Sequence variants of a minibinder against a bacterial glyoxalase/bleomycin resistance protein/dioxygenase domain

Target sequence: MIKNISDVIIWSGDYKKLAKWYQETFDLEKIGEVNHPKDMCIGFRVGNMELWIGFHDKVKGKNKDKYRIMHNFVVDSVSKTYDMLVKKGVKFIAKPFKAPTFEKYFATFEDLDGNIMQLIGGK

Starting minibinder, 91 residues: SSGEEDEDFREQEAMLAEALADVVGEADAEEVLSELRQSELFRILMGSFAMYLFNFASGQELTPEEVLAMWDEFVVDYADVVTDEDLERAR

Predicted starting complex, target first:
């Protein structure tokens, strides 16, 4: 049976630029880099998970189906994290909002390739 | 240059219109959207409400009255998450 998700891979036609954006925007710890002609990617630690940004020749430009997959990033305070990220120039398509029946907060943003990402956490 | 902000608002309003149409139908979505535009918080909250509907109301069949009630509750919750930037942009 499945035990865990090993990691998330985001494919990009300009993977170094996207990886730099994630690293600088979220102050991520880089855990590896592969520079082989058939395997080009950069990896980061995100809590107990890994985020890898990799080159794929079939991926170009911005995400044209951005509502298909949305990654949720756990934070302590959505409002404070939102404020910090807006100051860094992150594009938010949804300002902080609350779940309808539970004390959880959300805010939705785009990365450089137009992938939709969401903060989840406390107020 | 306000061009980026105007484009962002148009994108957010289009996103909200699509989310409304998915839950109440296209004709009723226009009715709801017209009511929402009367709110002083519309510009601030339209993107967030669109994502709220996307996350929590997708696949439901709702009436305009039900969605407007959801908006009213949503607006009440907004007071807990207002940021300094939100206040500046509302001016």
């Amino acid at each position: 049976m499945i035990k865990n998700i090993s990691d998330v891979i985001i494919w990009s036609g300009d993977y170094k630029k996207l990886a730099k954006w994630y690293q600088e925007t979220f102050d991520l710890e880089k855990i590896g880099e592969v520079n082989h002609p058939k395997d080009m990617c950069i990896g980061f630690r995100v809590g107990n998970m890994e985020l890898w940004i990799g080159f794929h020749d079939k991926v170009k430009g911005k995400n044209k189906d951005k509502y298909r997959i949305m990654h949720n990033f756990v934070v302590d305070s959505v409002s404070k994290t939102y404020d910090m990220l807006v100051k860094k120039g992150v594009k938010f398509i949804a300002k902080p909002f609350k779940a309808p029946t539970f004390e959880k907060y959300f805010a939705t943003f785009e990365d450089l390739d137009g992938n939709i990402m969401q903060l989840i956490g406390g107020k | 240059s306000s061009g980026e902000e105007d484009e962002d608002f148009r994108e957010q309003e289009a996103m909200l219109a699509e989310a409304l149409a998915d839950v109440v139908g296209e004709a009723d979505a226009e009715e709801v959207l017209s009511e929402l535009r009367q709110s002083e918080l519309f510009r601030i909250l339209m993107g967030s409400f669109a994502m709220y509907l996307f996350n929590f109301a997708s696949g439901q069949e709702l009436t305009p009255e039900e969605v407007l009630a959801m908006w009213d509750e949503f607006v009440v919750d907004y007071a807990d998450v207002v940021t300094d930037e939100d206040l500046e942009r509302a001016r």

The target was a bacterial protein containing a glyoxalase/bleomycin resistance protein/dioxygenase domain. The site centred on its loop from K91 to P100, which mixes nonpolar residues with lysines, and took in K66, Y67 and nearby strand residues. Binder helix 3 lay along this surface, with further contacts from helices 1, 4 and 5. All structures and mutation effects were inferred from computational predictions, not measured.

The first trial made D8L in binder helix 1, where the aspartate only grazed target K91. Versus the starting design, the variant was predicted to be the stronger binder. L8 rested against K91 and binder Q12 gained a hydrogen bond to the backbone of target I93, while binder I44 and D77 lost contact with target K95 and K98, respectively. Leucine may have suited the nonpolar stem of the lysine side chain. D8L was carried forward in the running best.

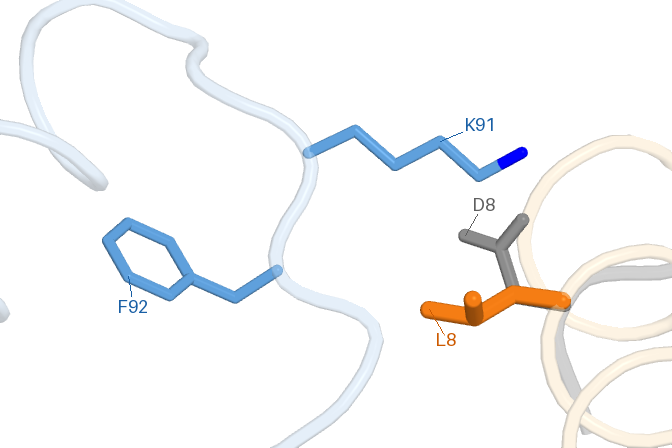
D8L beside target K91 and F92, with the old side chain in gray, the new one in orange and target residues in blue. Here and below, any dashes link polar atoms that lie close in one sampled model; the text goes by what most predictions agree on, which may be fewer bonds.

Trial 2 combined G47A and M51F in helix 3. G47 lightly touched target I93 and A94, and M51 sat among target M70, A94, F97 and T108. The variant behaved in the prediction as a severely compromised binder and was dropped. It could not be placed reliably on the target. Added bulk may have crowded a close fit, though neither mutation was tested alone.

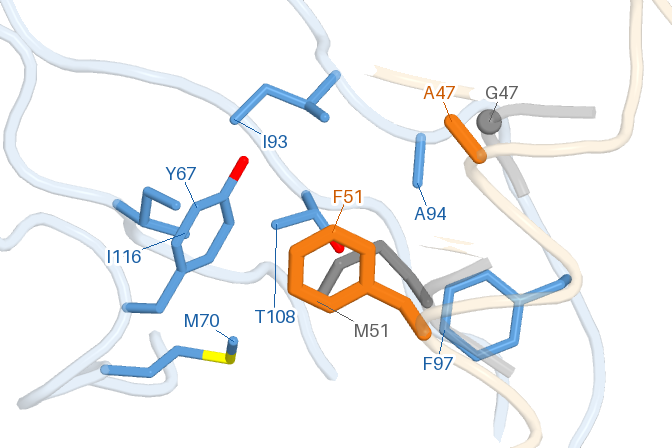
G47A and M51F near target M70, I93, A94, F97 and T108.

Trial 3 paired A19Y in helix 1 with V81L in helix 4. A19 had no consistent target contact, while V81 lay against target P96 and Y105. Introducing the pair lowered predicted binding, so it was not kept. Y19 brushed target Y67, and L81 retained the valine's partners while reaching target K123. These contacts did not explain the decline.

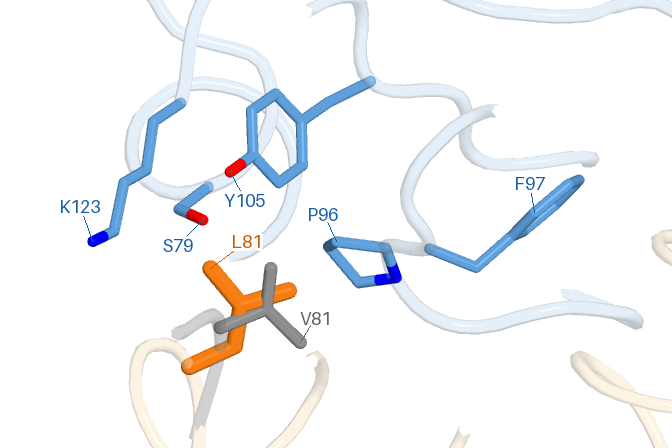
V81L near target P96, F97, Y105 and K123.

Trial 4 made E11A and S48L. E11 formed salt bridges with target K66 and K91, although it also lay near the like-charged target E110. S48 hydrogen bonded to the backbone of target K95 and touched target F97. The mutations were expected to weaken binding greatly and were discarded. No dependable binding arrangement emerged. Alanine cannot form salt bridges, and leucine replaces a small hydroxyl-bearing side chain with nonpolar bulk, so either could have been responsible.

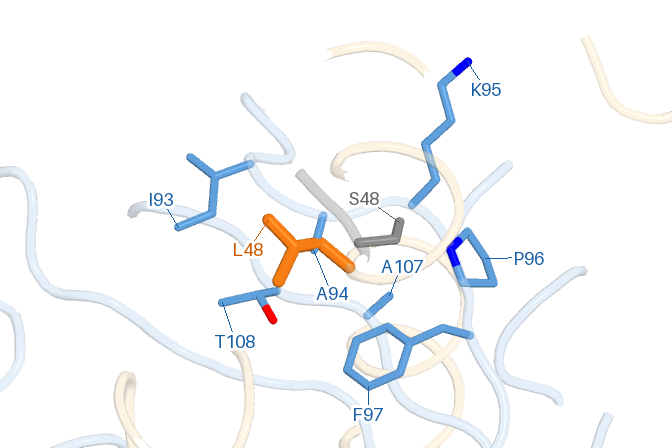
S48L, with the variant laid onto the earlier design's pose, near target A94, K95, P96 and F97.

Trial 5 made D86L in helix 5, where the aspartate formed a salt bridge with target K95. Versus the running best, the variant was modelled as an about equally good binder and was not adopted. L86 had no lasting target contact, suggesting that this salt bridge contributed little.

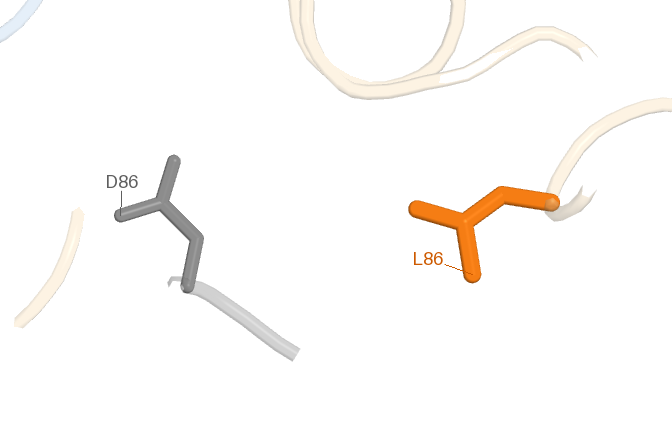
D86L, with the old binder laid onto the new pose and no target residue close enough to draw.

Trial 6 made T83R in a binder loop, where the threonine just reached target D83. In the prediction, the variant behaved much like the running best, which stayed in place. R83 formed a salt bridge with target D83. Such a pair may gain little at an interface edge, where water competes for both charges.

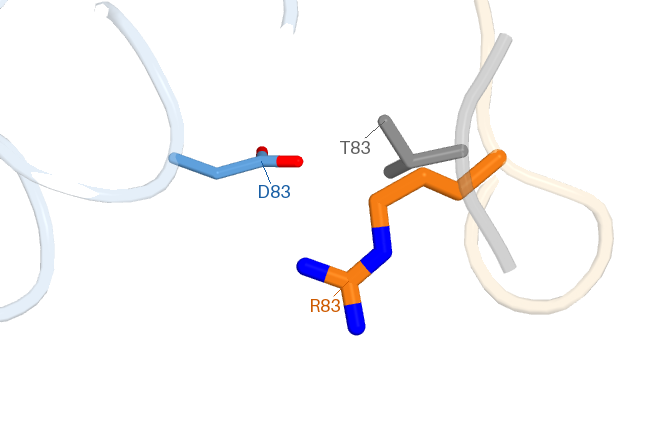
Binder T83R beside target D83.

Trial 7 combined E11K and M15S in helix 1. E11 paired with target K66 and K91, and M15 leaned on target I93. Introducing both sharply lowered predicted binding, and they were dropped. K11 found no stable partner, and S15 only skimmed target Y67. Reversing the charge beside two lysines and removing a nonpolar contact were both plausible costs, but their shares could not be separated.

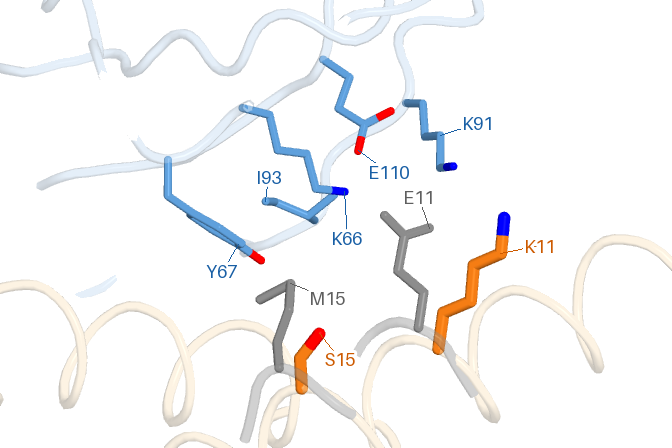
E11K and M15S near target K66, Y67, K91, I93 and E110.

Trial 8 made L8I and M51E. L8 contacted target K91, while M51 occupied the patch formed by target M70, A94, F97 and T108. The pair was expected to weaken binding severely and was set aside. The complex was too uncertain to assign contacts. Placing a charge in a largely nonpolar patch seemed the likelier cause, although L8I may have contributed.

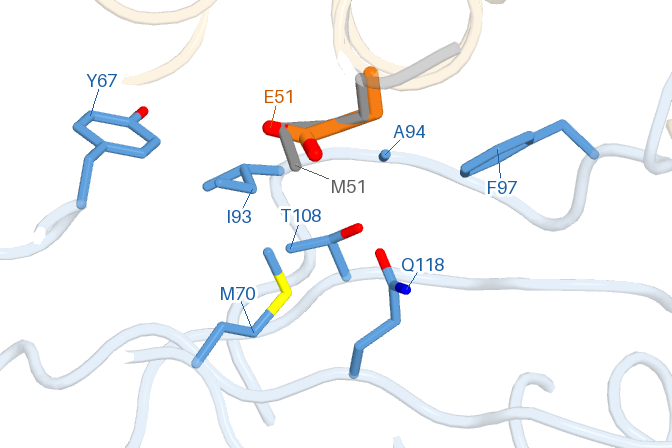
M51E near target M70, A94, F97 and T108.

Trial 9 made Y78N and V81F in helix 4. Y78 had no persistent target contact, and V81 touched target P96 and Y105. Versus the running best, this variant was predicted to be a much stronger binder. N78 met target F97 and hydrogen bonded to the backbone of target K98, while F81 spread across target P96, F97, Y105 and K123. The new hydrogen bond and the broader aromatic surface may both have helped. Both mutations joined D8L in the running best.

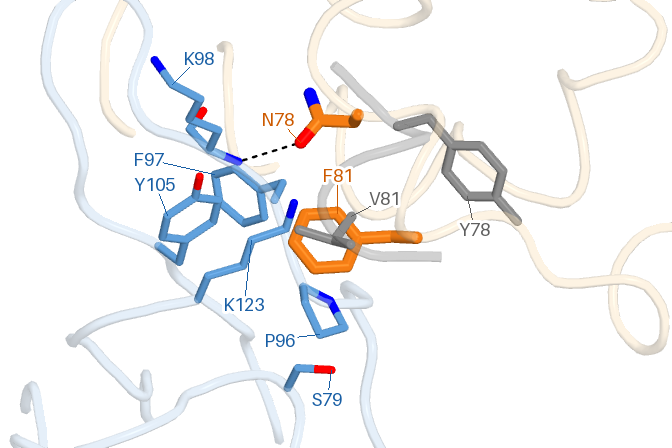
Y78N and V81F near target P96, F97, K98, Y105 and K123.

Trial 10 made E18I in helix 1, where the glutamate lay against target Y67. The variant behaved computationally as a binder roughly equivalent to the running best and was not retained. I18 made only faint contact with Y67, and binder F81 gained a backbone hydrogen bond to target K95. These changes were perhaps minor or offset each other.

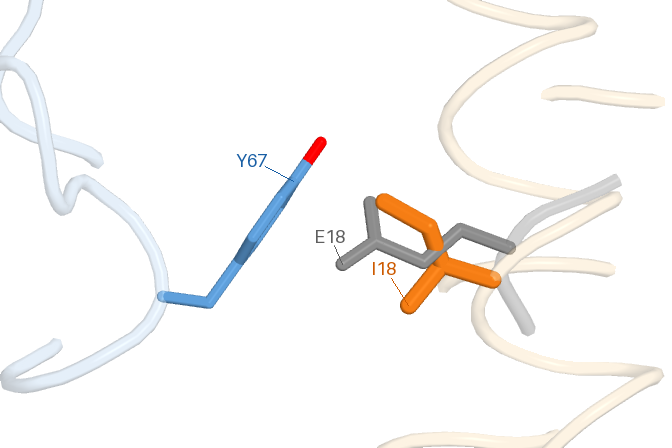
E18I beside target Y67.

Trial 11 made A57P in helix 3, at an alanine with no regular target partner. Introducing it lowered predicted binding, and it was rejected. P57 also lacked a partner, but its neighbours changed: binder N55 lost its hydrogen bond to target Q118 and touched target P100 instead, and binder F56 lost target A99 and F106. Proline lacks the backbone NH used in helical hydrogen bonding and probably distorted this stretch.

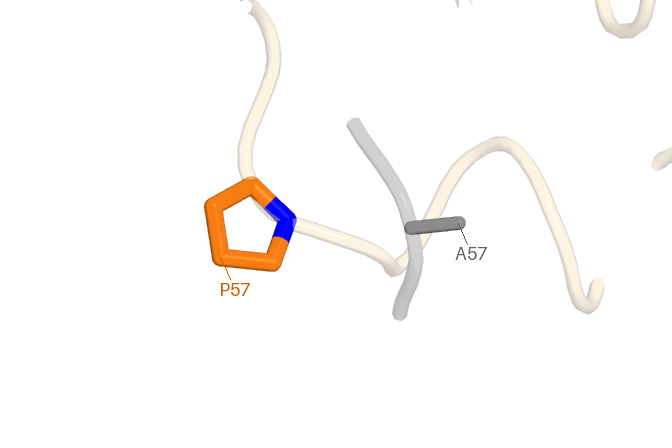
A57P, with the old binder laid onto the new pose and no target residue near enough to show.

Trial 12 combined G47M and M51D. G47 lay just within reach of target I93 and A94, and M51 contacted target A94, F97 and T108. The pair was expected to weaken binding greatly and was not kept. M47 met A94, while D51 touched I93 and F97 and hydrogen bonded to T108. Farther away, binder E11 lost both salt bridges, suggesting that the binder had shifted. Bulk at position 47 or charge at position 51 could have caused this.

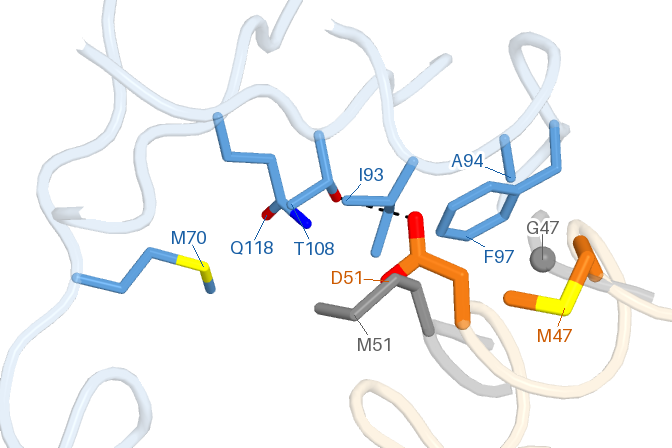
G47M and M51D near target I93, A94, F97 and T108.

Trial 13 made S48W alone, replacing the serine that bonded to the backbone of target K95 and touched target F97. Versus the running best, the variant was predicted to be a far weaker binder and was discarded. It had no trustworthy placement on the target. Together with the earlier variant containing S48L, this suggested that the position needed a small side chain able to bond to the loop backbone.

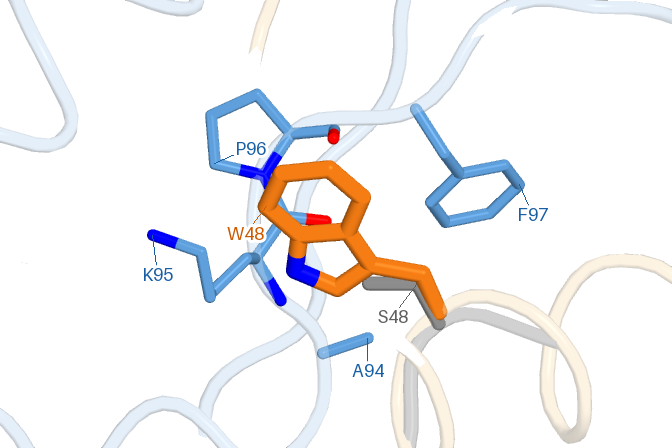
S48W, with the variant laid onto the earlier design's pose, near target A94, K95, P96 and F97.

Trial 14 made A57Y, at the helix 3 alanine that still lacked a consistent target contact. The variant behaved in the prediction as an improved binder. Y57 lay against target P100, and binder F81 gained a backbone hydrogen bond to target K95. Aromatic rings often stack well on proline, and tyrosine probably extended the interface without the distortion inferred for A57P. A57Y was added to the running best.

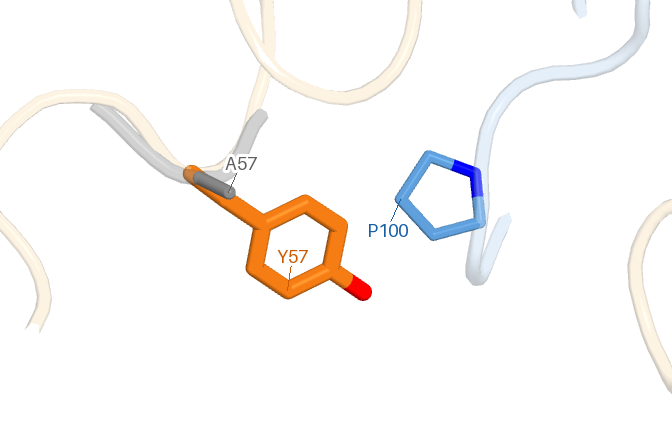
A57Y beside target P100.

Trial 15 made N78M, where the asparagine touched target F97 and hydrogen bonded to the backbone of target K98. Introducing it greatly lowered predicted binding, so N78 stayed. M78 contacted both residues without the hydrogen bond, and binder F81 lost its contact with F97 and its backbone bond to target K95. Since neither methionine nor the original tyrosine made the K98 bond, the short amide appeared important for holding helix 4 against the loop.

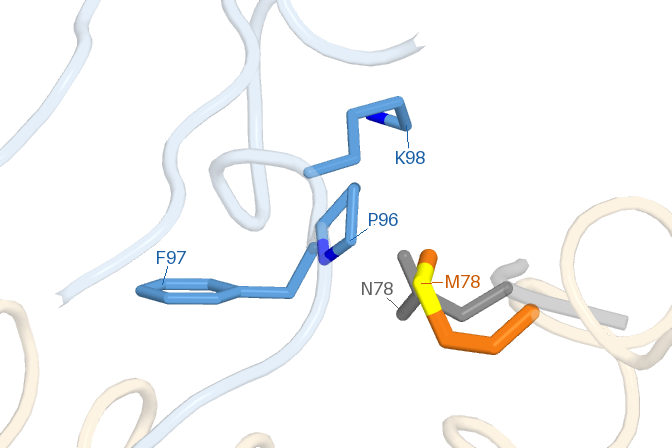
N78M near target P96, F97 and K98.

Trial 16 combined F56L and Y57P. F56 covered target A99, P100 and F106, and Y57 also met P100. The pair was expected to weaken binding sharply and was dropped. L56 only grazed P100, P57 touched target T101, and binder N55 lost its hydrogen bond to target Q118, as it had with A57P. Proline probably disturbed the helix again, and losing the aromatic rings may have added to the cost.

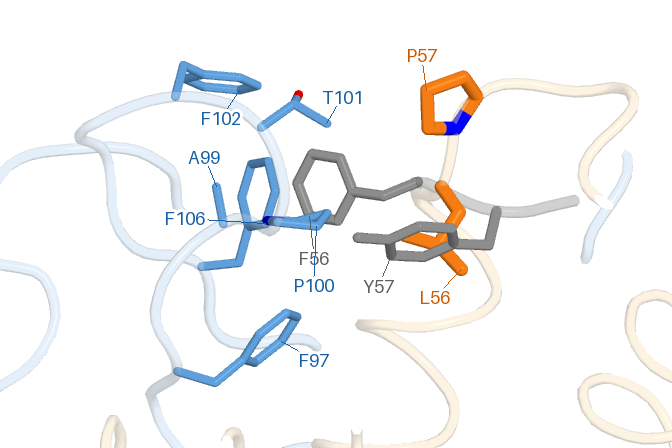
F56L and Y57P near target A99, P100, T101 and F106.

Trial 17 made D86E, at the aspartate paired with target K95. Versus the running best, the variant was predicted to bind about equally well and was not adopted. E86 kept the salt bridge, and binder F56 gained contact with target F102. With leucine also tolerated, position 86 appeared permissive.

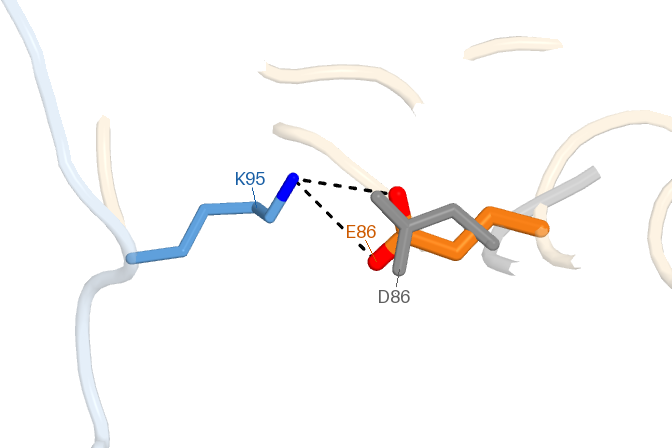
D86E beside target K95.

The best design overall came from trial 14 and carried D8L, A57Y, Y78N and V81F. Its interface was modelled with confidence, and its predicted binding was far better than that of the starting design.

Final sequence: SSGEEDELFREQEAMLAEALADVVGEADAEEVLSELRQSELFRILMGSFAMYLFNFYSGQELTPEEVLAMWDEFVVDNADFVTDEDLERAR

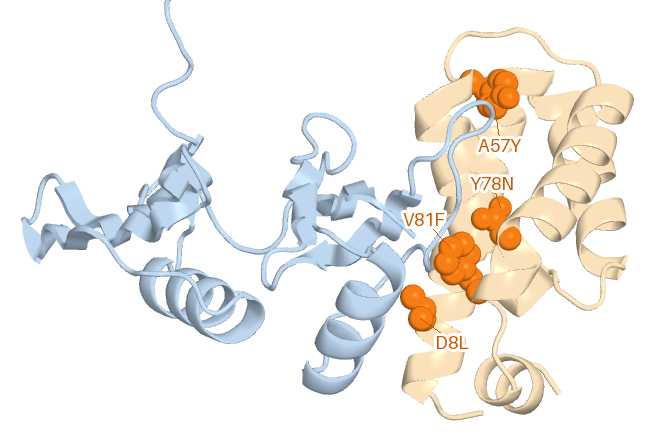
The whole final complex, with the target in pale blue, the binder in pale orange and side chains that differ from the start as orange spheres.

The predictions favored a binder that hydrogen bonded to the target loop's backbone while covering its nonpolar side chains. Small polar residues suited the first job, with binder S48 bonding to target K95 and binder N78 to target K98. Aromatic residues suited the second, with binder F56 and Y57 around target P100 and binder F81 over target P96, F97 and Y105. The favored designs also kept binder G47 and a flexible, nonpolar M51 near target A94, binder M15 on target I93, an acidic binder E11 between target K66 and K91, and binder N55 bonded to target Q118. Of these binder positions, 11, 15, 47, 51, 56 and 81 were changed only in pairs and 55 was never changed, so their individual needs were less certain. Leucine was preferred to aspartate at binder position 8.

The predictions disfavored bulk at binder position 48, loss of the amide at 78 and proline at 57. They also disfavored paired mutations that enlarged G47, put a charge or ring at 51, removed the acid at 11 or shrank F56. Adding or removing peripheral salt bridges at binder positions 83 and 86 made little predicted difference.